A binder for this site had to reconcile two kinds of chemistry, since exposed hydrophobic side chains lay among basic residues and polar amides, spread over both loops and helices. The target was an RNase H type-1 domain-containing protein from Blautia, possibly a single domain of it, and the binder was a helical miniprotein of 66 residues. All structures were models, and every outcome was a prediction drawn from them rather than a measurement.

Target sequence: MRKVTLYIECSSTYIGKKPRLSGYVLEYITQGLPVTGQAFREGSGTYNQEYLLTIADALGHMKEPCELLICGSNRFVLNMIRDRLQIWAEHDFTSNGRPVMNQEEWQAVWEKIKEHKVSIQIGKHSYSGWLLTEMEDRNGSKEDERAKRSTKMEGRNENTENAKGGGHDRNTANGSDLSETKGLSR

Starting binder sequence: DEDNIDELLKKGDLSKEVIGELVQQFSYVLETGNDEELKRFVKKFASFVGKSVEDAEKWLRELAKR

Computed backbone of the complex, before any changes:
Amino acid sequence: MRKVTLYIECSSTYIGKKPRLSGYVLEYITQGLPVTGQAFREGSGTYNQEYLLTIADALGHMKEPCELLICGSNRFVLNMIRDRLQIWAEHDFTSNGRPVMNQEEWQAVWEKIKEHKVSIQIGKHSYSGWLLTEMEDRNGSKEDERAKRSTKMEGRNENTENAKGGGHDRNTANGSDLSETKGLSR
Amino acid sequence: DEDNIDELLKKGDLSKEVIGELVQQFSYVLETGNDEELKRFVKKFASFVGKSVEDAEKWLRELAKR
């Protein structure tokens, strides 16, 4: 079974709904060489919603069962993938007689992740700095220069920015926007 | 603080959907019995709503009962 690592960040960890960018890097070894793909998306959901949507998008590029390590900073989502997702799936995504929050997003993740052998790692990772910087640049550059990334084959093929601004994102006013501190203060 | 809970529910940033996510997270943390995760979650919620850790935990427990 091939080893794949999925690295995820969001431009803001603000709990509530707000416009933000989310991005990922998928990394795997083929023919002895590392290969990466990356994509970004815009959305205005909660931190958890955007994280789930980003994971589902990344998983959609995996075509065979893998050993999948998911690295990121969203402790709740990653803990639920490890501890609850299979149980939720066995109970049709209900808990205590009610649909789990974000049921549709969790169903989409489950349908794509269930064939993989999954582990998680919570915290900063090898691509945290790069992803955060790239998302900051996309907000600031009006996308002129940042639409292209040099990756082997996989980068950018779905143009995940199409949600809000593939390439059209303005510098949002925030500059260092979407810092956890800013999100938490609200 | 019970009066403030109703006010929290009416804020735009604390829509019923956001509250539902928070309650679901809190319930999970309580079920695990993991004190470090509980403290971390309550601290993050306290910062999000601008309250002390003690008040924030009281509010979460009250919200989870509703």

Each candidate was made from the best design so far, called the working design, and compared with it. Swaps always refer to the binder, and in every contact described, a binder residue meets target partners.

The first candidate carried G12H/Q24E/Y28W/F48S. Binder Gly12 had no steady contact, and Gln24 lay against target Met101, hydrogen-bonding to its backbone. Tyr28 touched Asn79, Met80 and Arg84 and hydrogen-bonded to Asp83, while Phe48 covered the target's Tyr14–Gly16 loop. The modelled interaction got stronger, and this became the working design. The backbone of His12 bonded to target Tyr14, Glu24 added contact with Phe76, and Trp28 rested on Phe76, Asn79 and Met80. Ser48 kept only Ile15, which binder Phe45 now reached too. The larger indole plausibly suited the hydrophobic patch around Phe76, though no swap was tested alone.

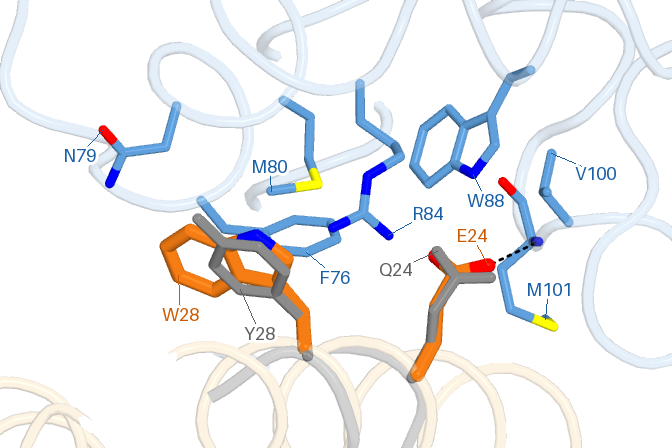
Y28W and Q24E near target Phe76, Met80 and Met101, with the old binder overlaid on the new pose, old side chains gray, new ones orange and target residues blue. Dashes in these pictures mark polar contacts in a single prediction; some don't hold up in repeat predictions, and the text doesn't count them.

In E17M/G20A/S47N/R66H, binder Glu17 had formed a salt bridge with target Lys17, Gly20 had grazed Met101, and Ser47 and Arg66 had no lasting partners. Predicted affinity decreased sharply, and no reliable complex was modelled. Methionine cannot form that salt bridge, which may have contributed.

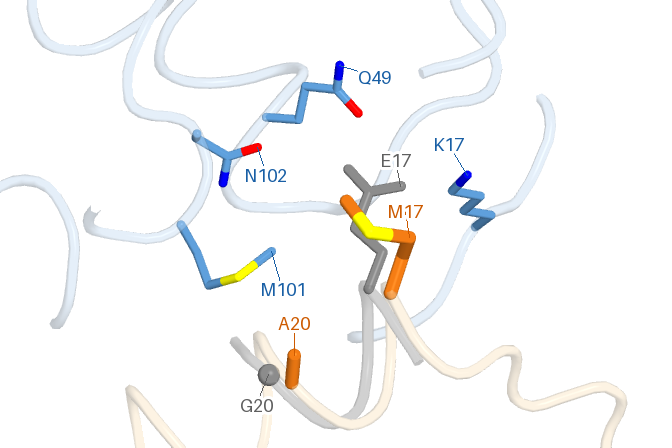
E17M and G20A beside target Lys17, Gln49 and Met101.

E17N/E24L/Q25I/R40Q altered the same bridge, along with Glu24 on target Phe76 and Met101, Gln25 on Phe76 and hydrogen-bonded to Asn48, and Arg40 beside Arg75. By the model, this candidate was much less likely to bind, and its placement was uncertain. Stripping polar partners from target Lys17, Asn48 and the Met101 backbone together may have been too costly.

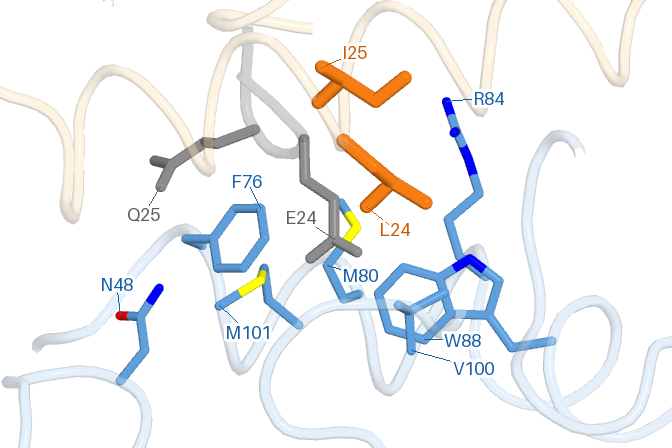
E24L and Q25I near target Asn48, Phe76 and Met101.

F45Y added a hydroxyl to a helix 3 ring that rested on target Ile15. The swap was predicted to be strongly deleterious. Tyr45 held no steady contact, and binder Gln25 lost its bond to target Asn48. A polar group was probably hard to accommodate in this nonpolar setting.

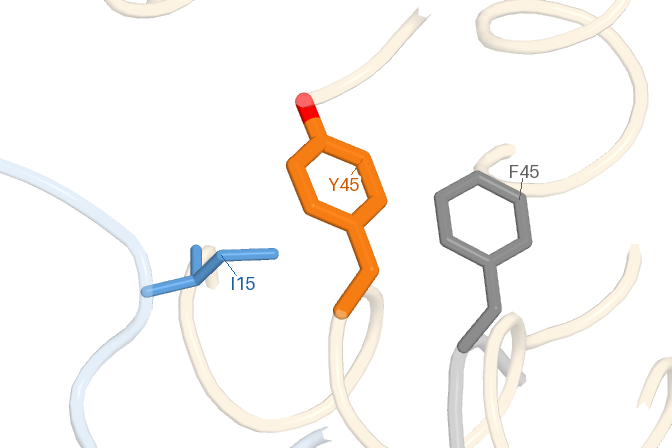
F45Y beside target Ile15.

E37K reversed the charge of a helix 3 residue paired with target Arg75. The modelled interaction became far weaker, with no dependable binding arrangement. Replacing a salt bridge with repulsion between positive charges was the likely cause.

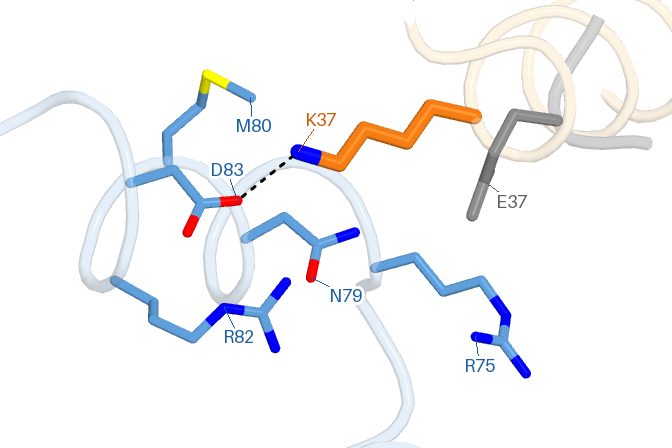
E37K near target Arg75 and Asn79.

Before H12N/L14E/G20Q/K44R, the backbone of binder His12 bonded to target Tyr14, Leu14 had no steady partner, Gly20 brushed Met101, and Lys44 hydrogen-bonded to Thr13. A large decrease in predicted affinity followed. Gln20 reached Met101, and Arg44 bonded to the Thr13 backbone and touched Ile15 and Tyr47. However, neither Asn12 nor Glu14 engaged the target, and binder Ser48 left Ile15. The new contacts apparently did not offset a looser hold on this loop.

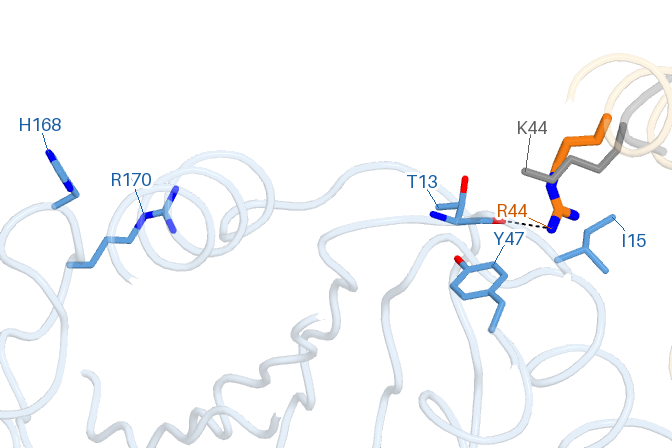
K44R near target Thr13, Ile15 and Tyr47.

L30K/E31D/R40D/K44I replaced binder Leu30, which had no steady contact, Glu31, paired with target Arg84, Arg40, against Arg75, and Lys44, bonded to Thr13. The set was predicted to be highly deleterious. Asp40 formed a salt bridge with Arg75, but Lys30 and Asp31 had no partners and Ile44 only skimmed Thr13 and Ile15. Although some contacts appeared elsewhere, helix 2 lost those from Glu17 to target Lys17, Val18 to Gly16 and Glu21 to Thr46, suggesting an unfavorable shift of the binder.

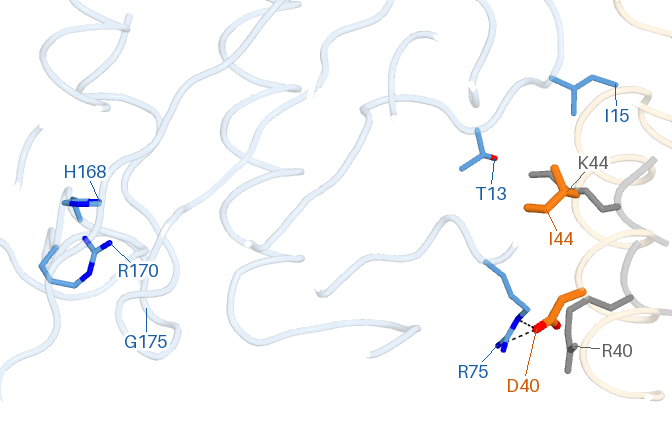
K44I and R40D near target Thr13, Ile15 and Arg75.

R40D was then tried alone, at the position where binder Arg40 crowded the like-charged target Arg75. Predicted affinity increased, and the swap entered the working design. Asp40 lay against Arg75 without a steady salt bridge, so relief of repulsion was the likeliest explanation. Binder Glu37 gained a hydrogen bond to Asn79, and Trp28 exchanged Asn79 for Arg84 and Trp88. The Glu31 bridge to Arg84 and the Glu21 contact with Met101 were lost. The previous candidate's decline thus seemed to stem from its other swaps or their combination.

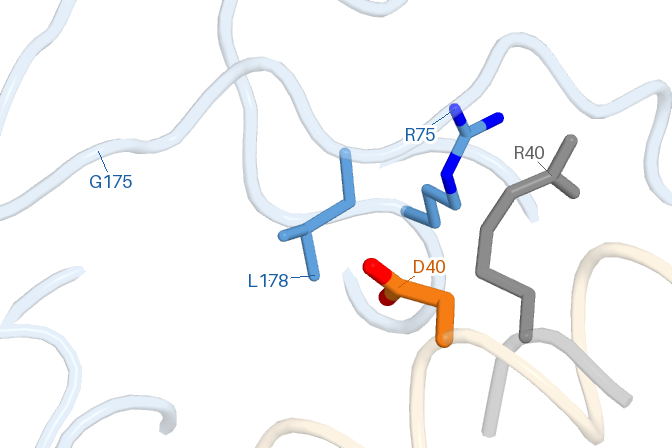
R40D beside target Arg75.

V18T put a hydroxyl in place of a methyl group on a helix 2 residue that leaned on target Lys17. The binder became less likely to bind, by the model. Thr18 only brushed Ile15, Gly16, Lys17 and Thr46, although binder Glu21 gained contacts with Asn48 and Met101. Valine probably made the better nonpolar partner for the lysine's hydrocarbon chain.

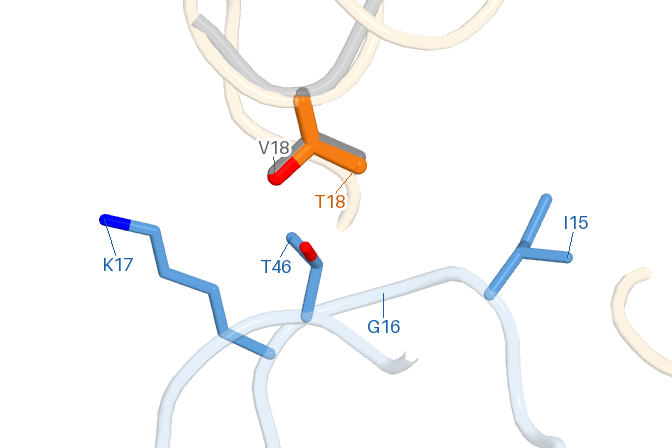
V18T near target Ile15, Gly16, Lys17 and Thr46.

With L14Y/E24D/E36Q/E37F, the old binder Leu14 had grazed target Tyr14 and Gly16, and Glu24 had touched Val100 and Met101 and bonded to the latter's backbone. Glu36 had no steady partner, and Glu37 bonded to Asn79. The modelled interaction weakened greatly, leaving no credible pose. Removing acidic groups near Arg75 or shortening residue 24 could each have contributed.

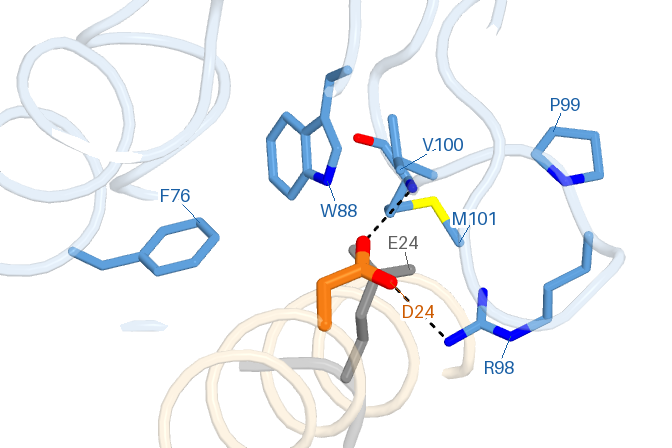
E24D near target Phe76, Val100 and Met101.

H12N/E21H/L22F/K44R affected the backbone bond from binder His12 to target Tyr14, the hydrogen bonds from Glu21 to Thr46 and Asn102, and the packing of Leu22 on Ile15 and Lys44 on Tyr47. Binding was predicted to be much less likely, and the binder could not be placed with confidence. Histidine may have been a poor substitute for the carboxylate, and phenylalanine may have crowded Ile15.

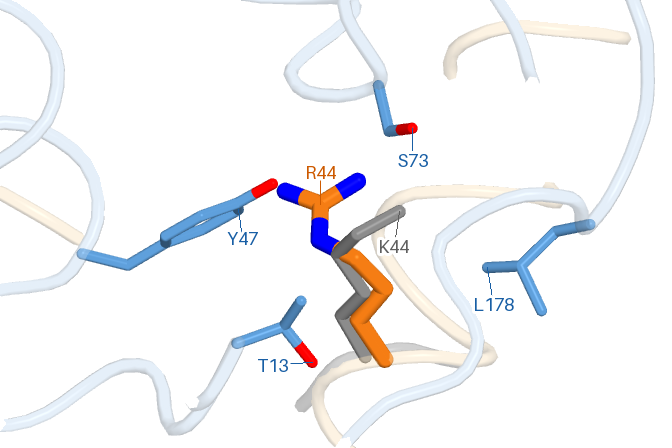
K44R, in a superposition, near target Thr13 and Tyr47.

E24Y/Q25T/E37D/K44I changed binder Glu24 on target Val100 and Met101, Gln25 on Asn48 and Phe76, Glu37 on Asn79, and Lys44 on Tyr47. The combination was predicted to be beneficial and was carried forward. Tyr24 kept the packing without the backbone bond, and Thr25 preserved both the Asn48 hydrogen bond and the Phe76 contact. Asp37 engaged Arg75 through a salt bridge while still bonding to Asn79, Ile44 settled on Thr13, and binder Glu21 regained Met101. The salt bridge and an aromatic ring against nonpolar side chains were plausible sources of the gain, but their shares could not be separated.

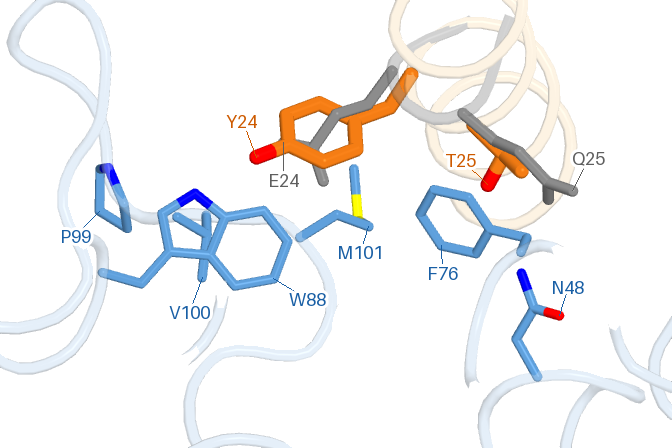
E24Y and Q25T near target Asn48, Phe76, Val100 and Met101.

Y24R/D37T/F45V/S48Y replaced binder Tyr24 on target Val100 and Met101, Asp37 on Arg75 and Asn79, and Phe45 on Ile15. It also replaced Ser48, which by then touched Tyr14 and Ile15 and bonded to the Ile15 backbone. Predicted affinity decreased steeply, and no trustworthy complex emerged. The swaps removed the charge facing Arg75 and reshaped the surface around Ile15, either of which might have been responsible.

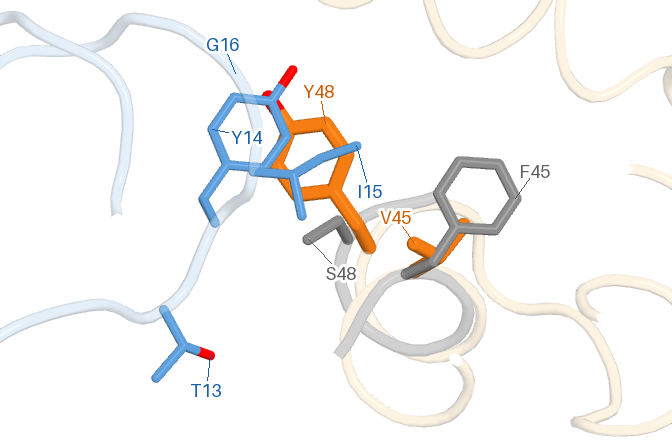
S48Y and F45V, in a superposition, beside target Tyr14, Ile15 and Gly16.

In E21F/T25V/N34S/E36D, binder Glu21 had hydrogen-bonded to target Thr46 and Asn102, and Thr25 to Asn48, while Asn34 and Glu36 lay at the fringe of Arg75. The model rated this candidate far less likely to bind and found no convincing pose. Phenylalanine and valine side chains cannot make those bonds, so the target's polar groups may have been left unsatisfied.

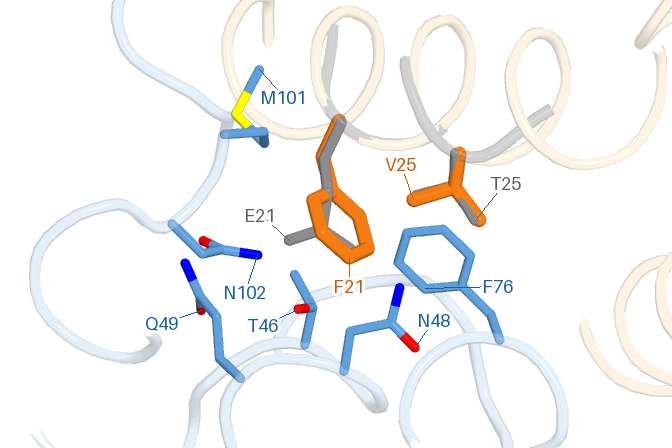
E21F and T25V, in a superposition, near target Thr46, Asn48 and Asn102.

V18T/E36Q/D37Y/S48L involved binder Val18 on target Lys17, Glu36 at the edge of Arg75, Asp37 on Arg75 and Asn79, and Ser48 on Tyr14 and Ile15. These swaps were predicted to be severely deleterious, and the binder's position was unresolved. V18T had already been unfavorable alone, and neutralizing the acids near Arg75 probably added to the cost.

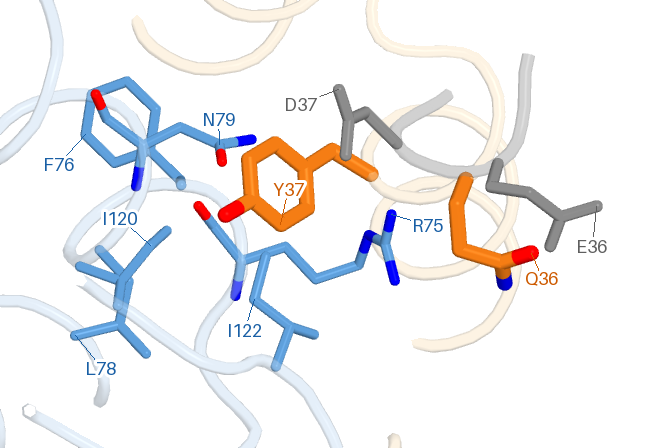
D37Y and E36Q, in a superposition, near target Arg75 and Asn79.

E36M changed only binder Glu36, which made glancing contact with target Arg75. The modelled interaction got much weaker, and no reliable pose remained. So slight a contact did not explain the result, although the negative charge may have helped at a distance.

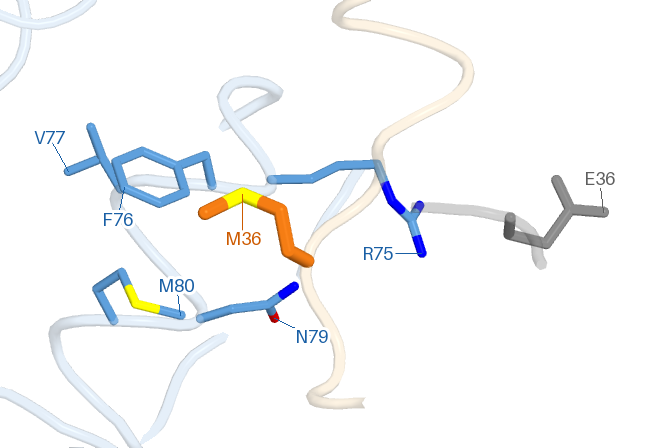
E36M, in a superposition, near target Arg75 and Phe76.

E21H/W28Q/E36Y/I44Q replaced binder Glu21, bonded to target Thr46 and Asn102, Trp28, on Phe76, Met80, Arg84 and Trp88, Glu36, near Arg75, and Ile44, on Thr13. Predicted affinity showed a large decrease, with no well-defined complex. Loss of the broad indole surface was one plausible cause, alongside loss of the acidic side chains.

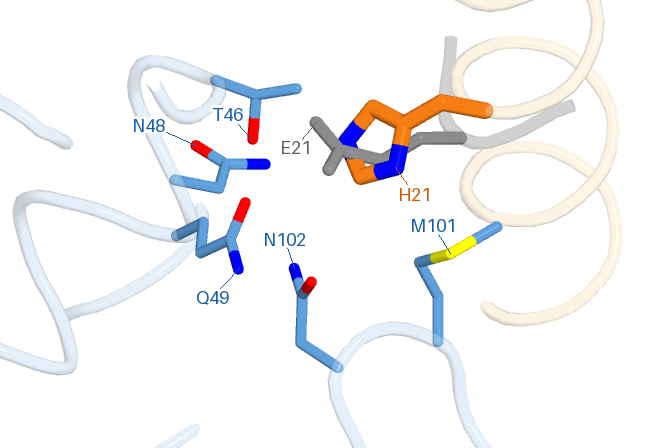
E21H near target Thr46, Asn48 and Asn102.

The best design overall was therefore the one produced by E24Y/Q25T/E37D/K44I, differing from the start by G12H/Q24Y/Q25T/Y28W/E37D/R40D/K44I/F48S. Its interface was modelled with confidence, and it was predicted to bind far better than the starting binder.

Final binder sequence: DEDNIDELLKKHDLSKEVIGELVYTFSWVLETGNDEDLKDFVKIFASSVGKSVEDAEKWLRELAKR

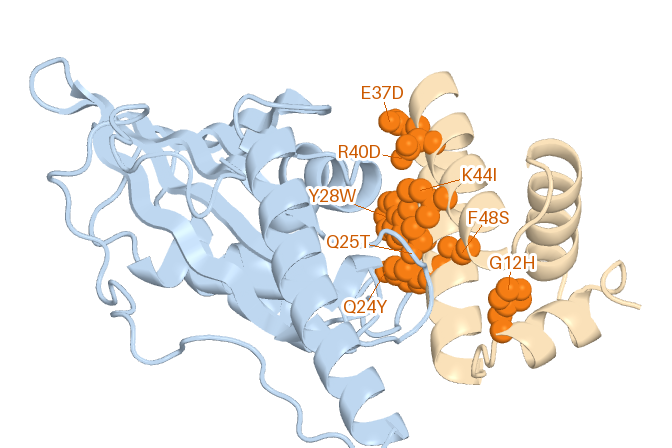
The whole final complex, with the target pale blue, the binder pale orange and side chains that differ from the start as orange spheres.

The predictions most clearly favored acidic binder residues around target Arg75: a carboxylate at 37, aspartate at 40 and glutamate at 36. Single swaps also supported nonpolar side chains along the target's Ile15–Lys17 loop, with phenylalanine at 45 and valine at 18.

Other preferences rested on grouped swaps and were less certain. On helix 2, the models favored Trp28 over the target's Phe76, Met80, Arg84 and Trp88, and Tyr24 against Val100 and Met101. Between the nonpolar patches they favored polar partners, with binder Glu17 for target Lys17, Glu21 for Thr46 and Asn102, and Thr25 for Asn48. Binder His12, Leu22, Ile44 and the small Ser48 completed the hold on the target's Thr13–Ile15 stretch. The predictions argued against positive charge facing Arg75, against added hydroxyls at binder positions 18 and 45, and, more tentatively, against trading the hydrogen-bonding residues at 21 and 25 for hydrophobic ones.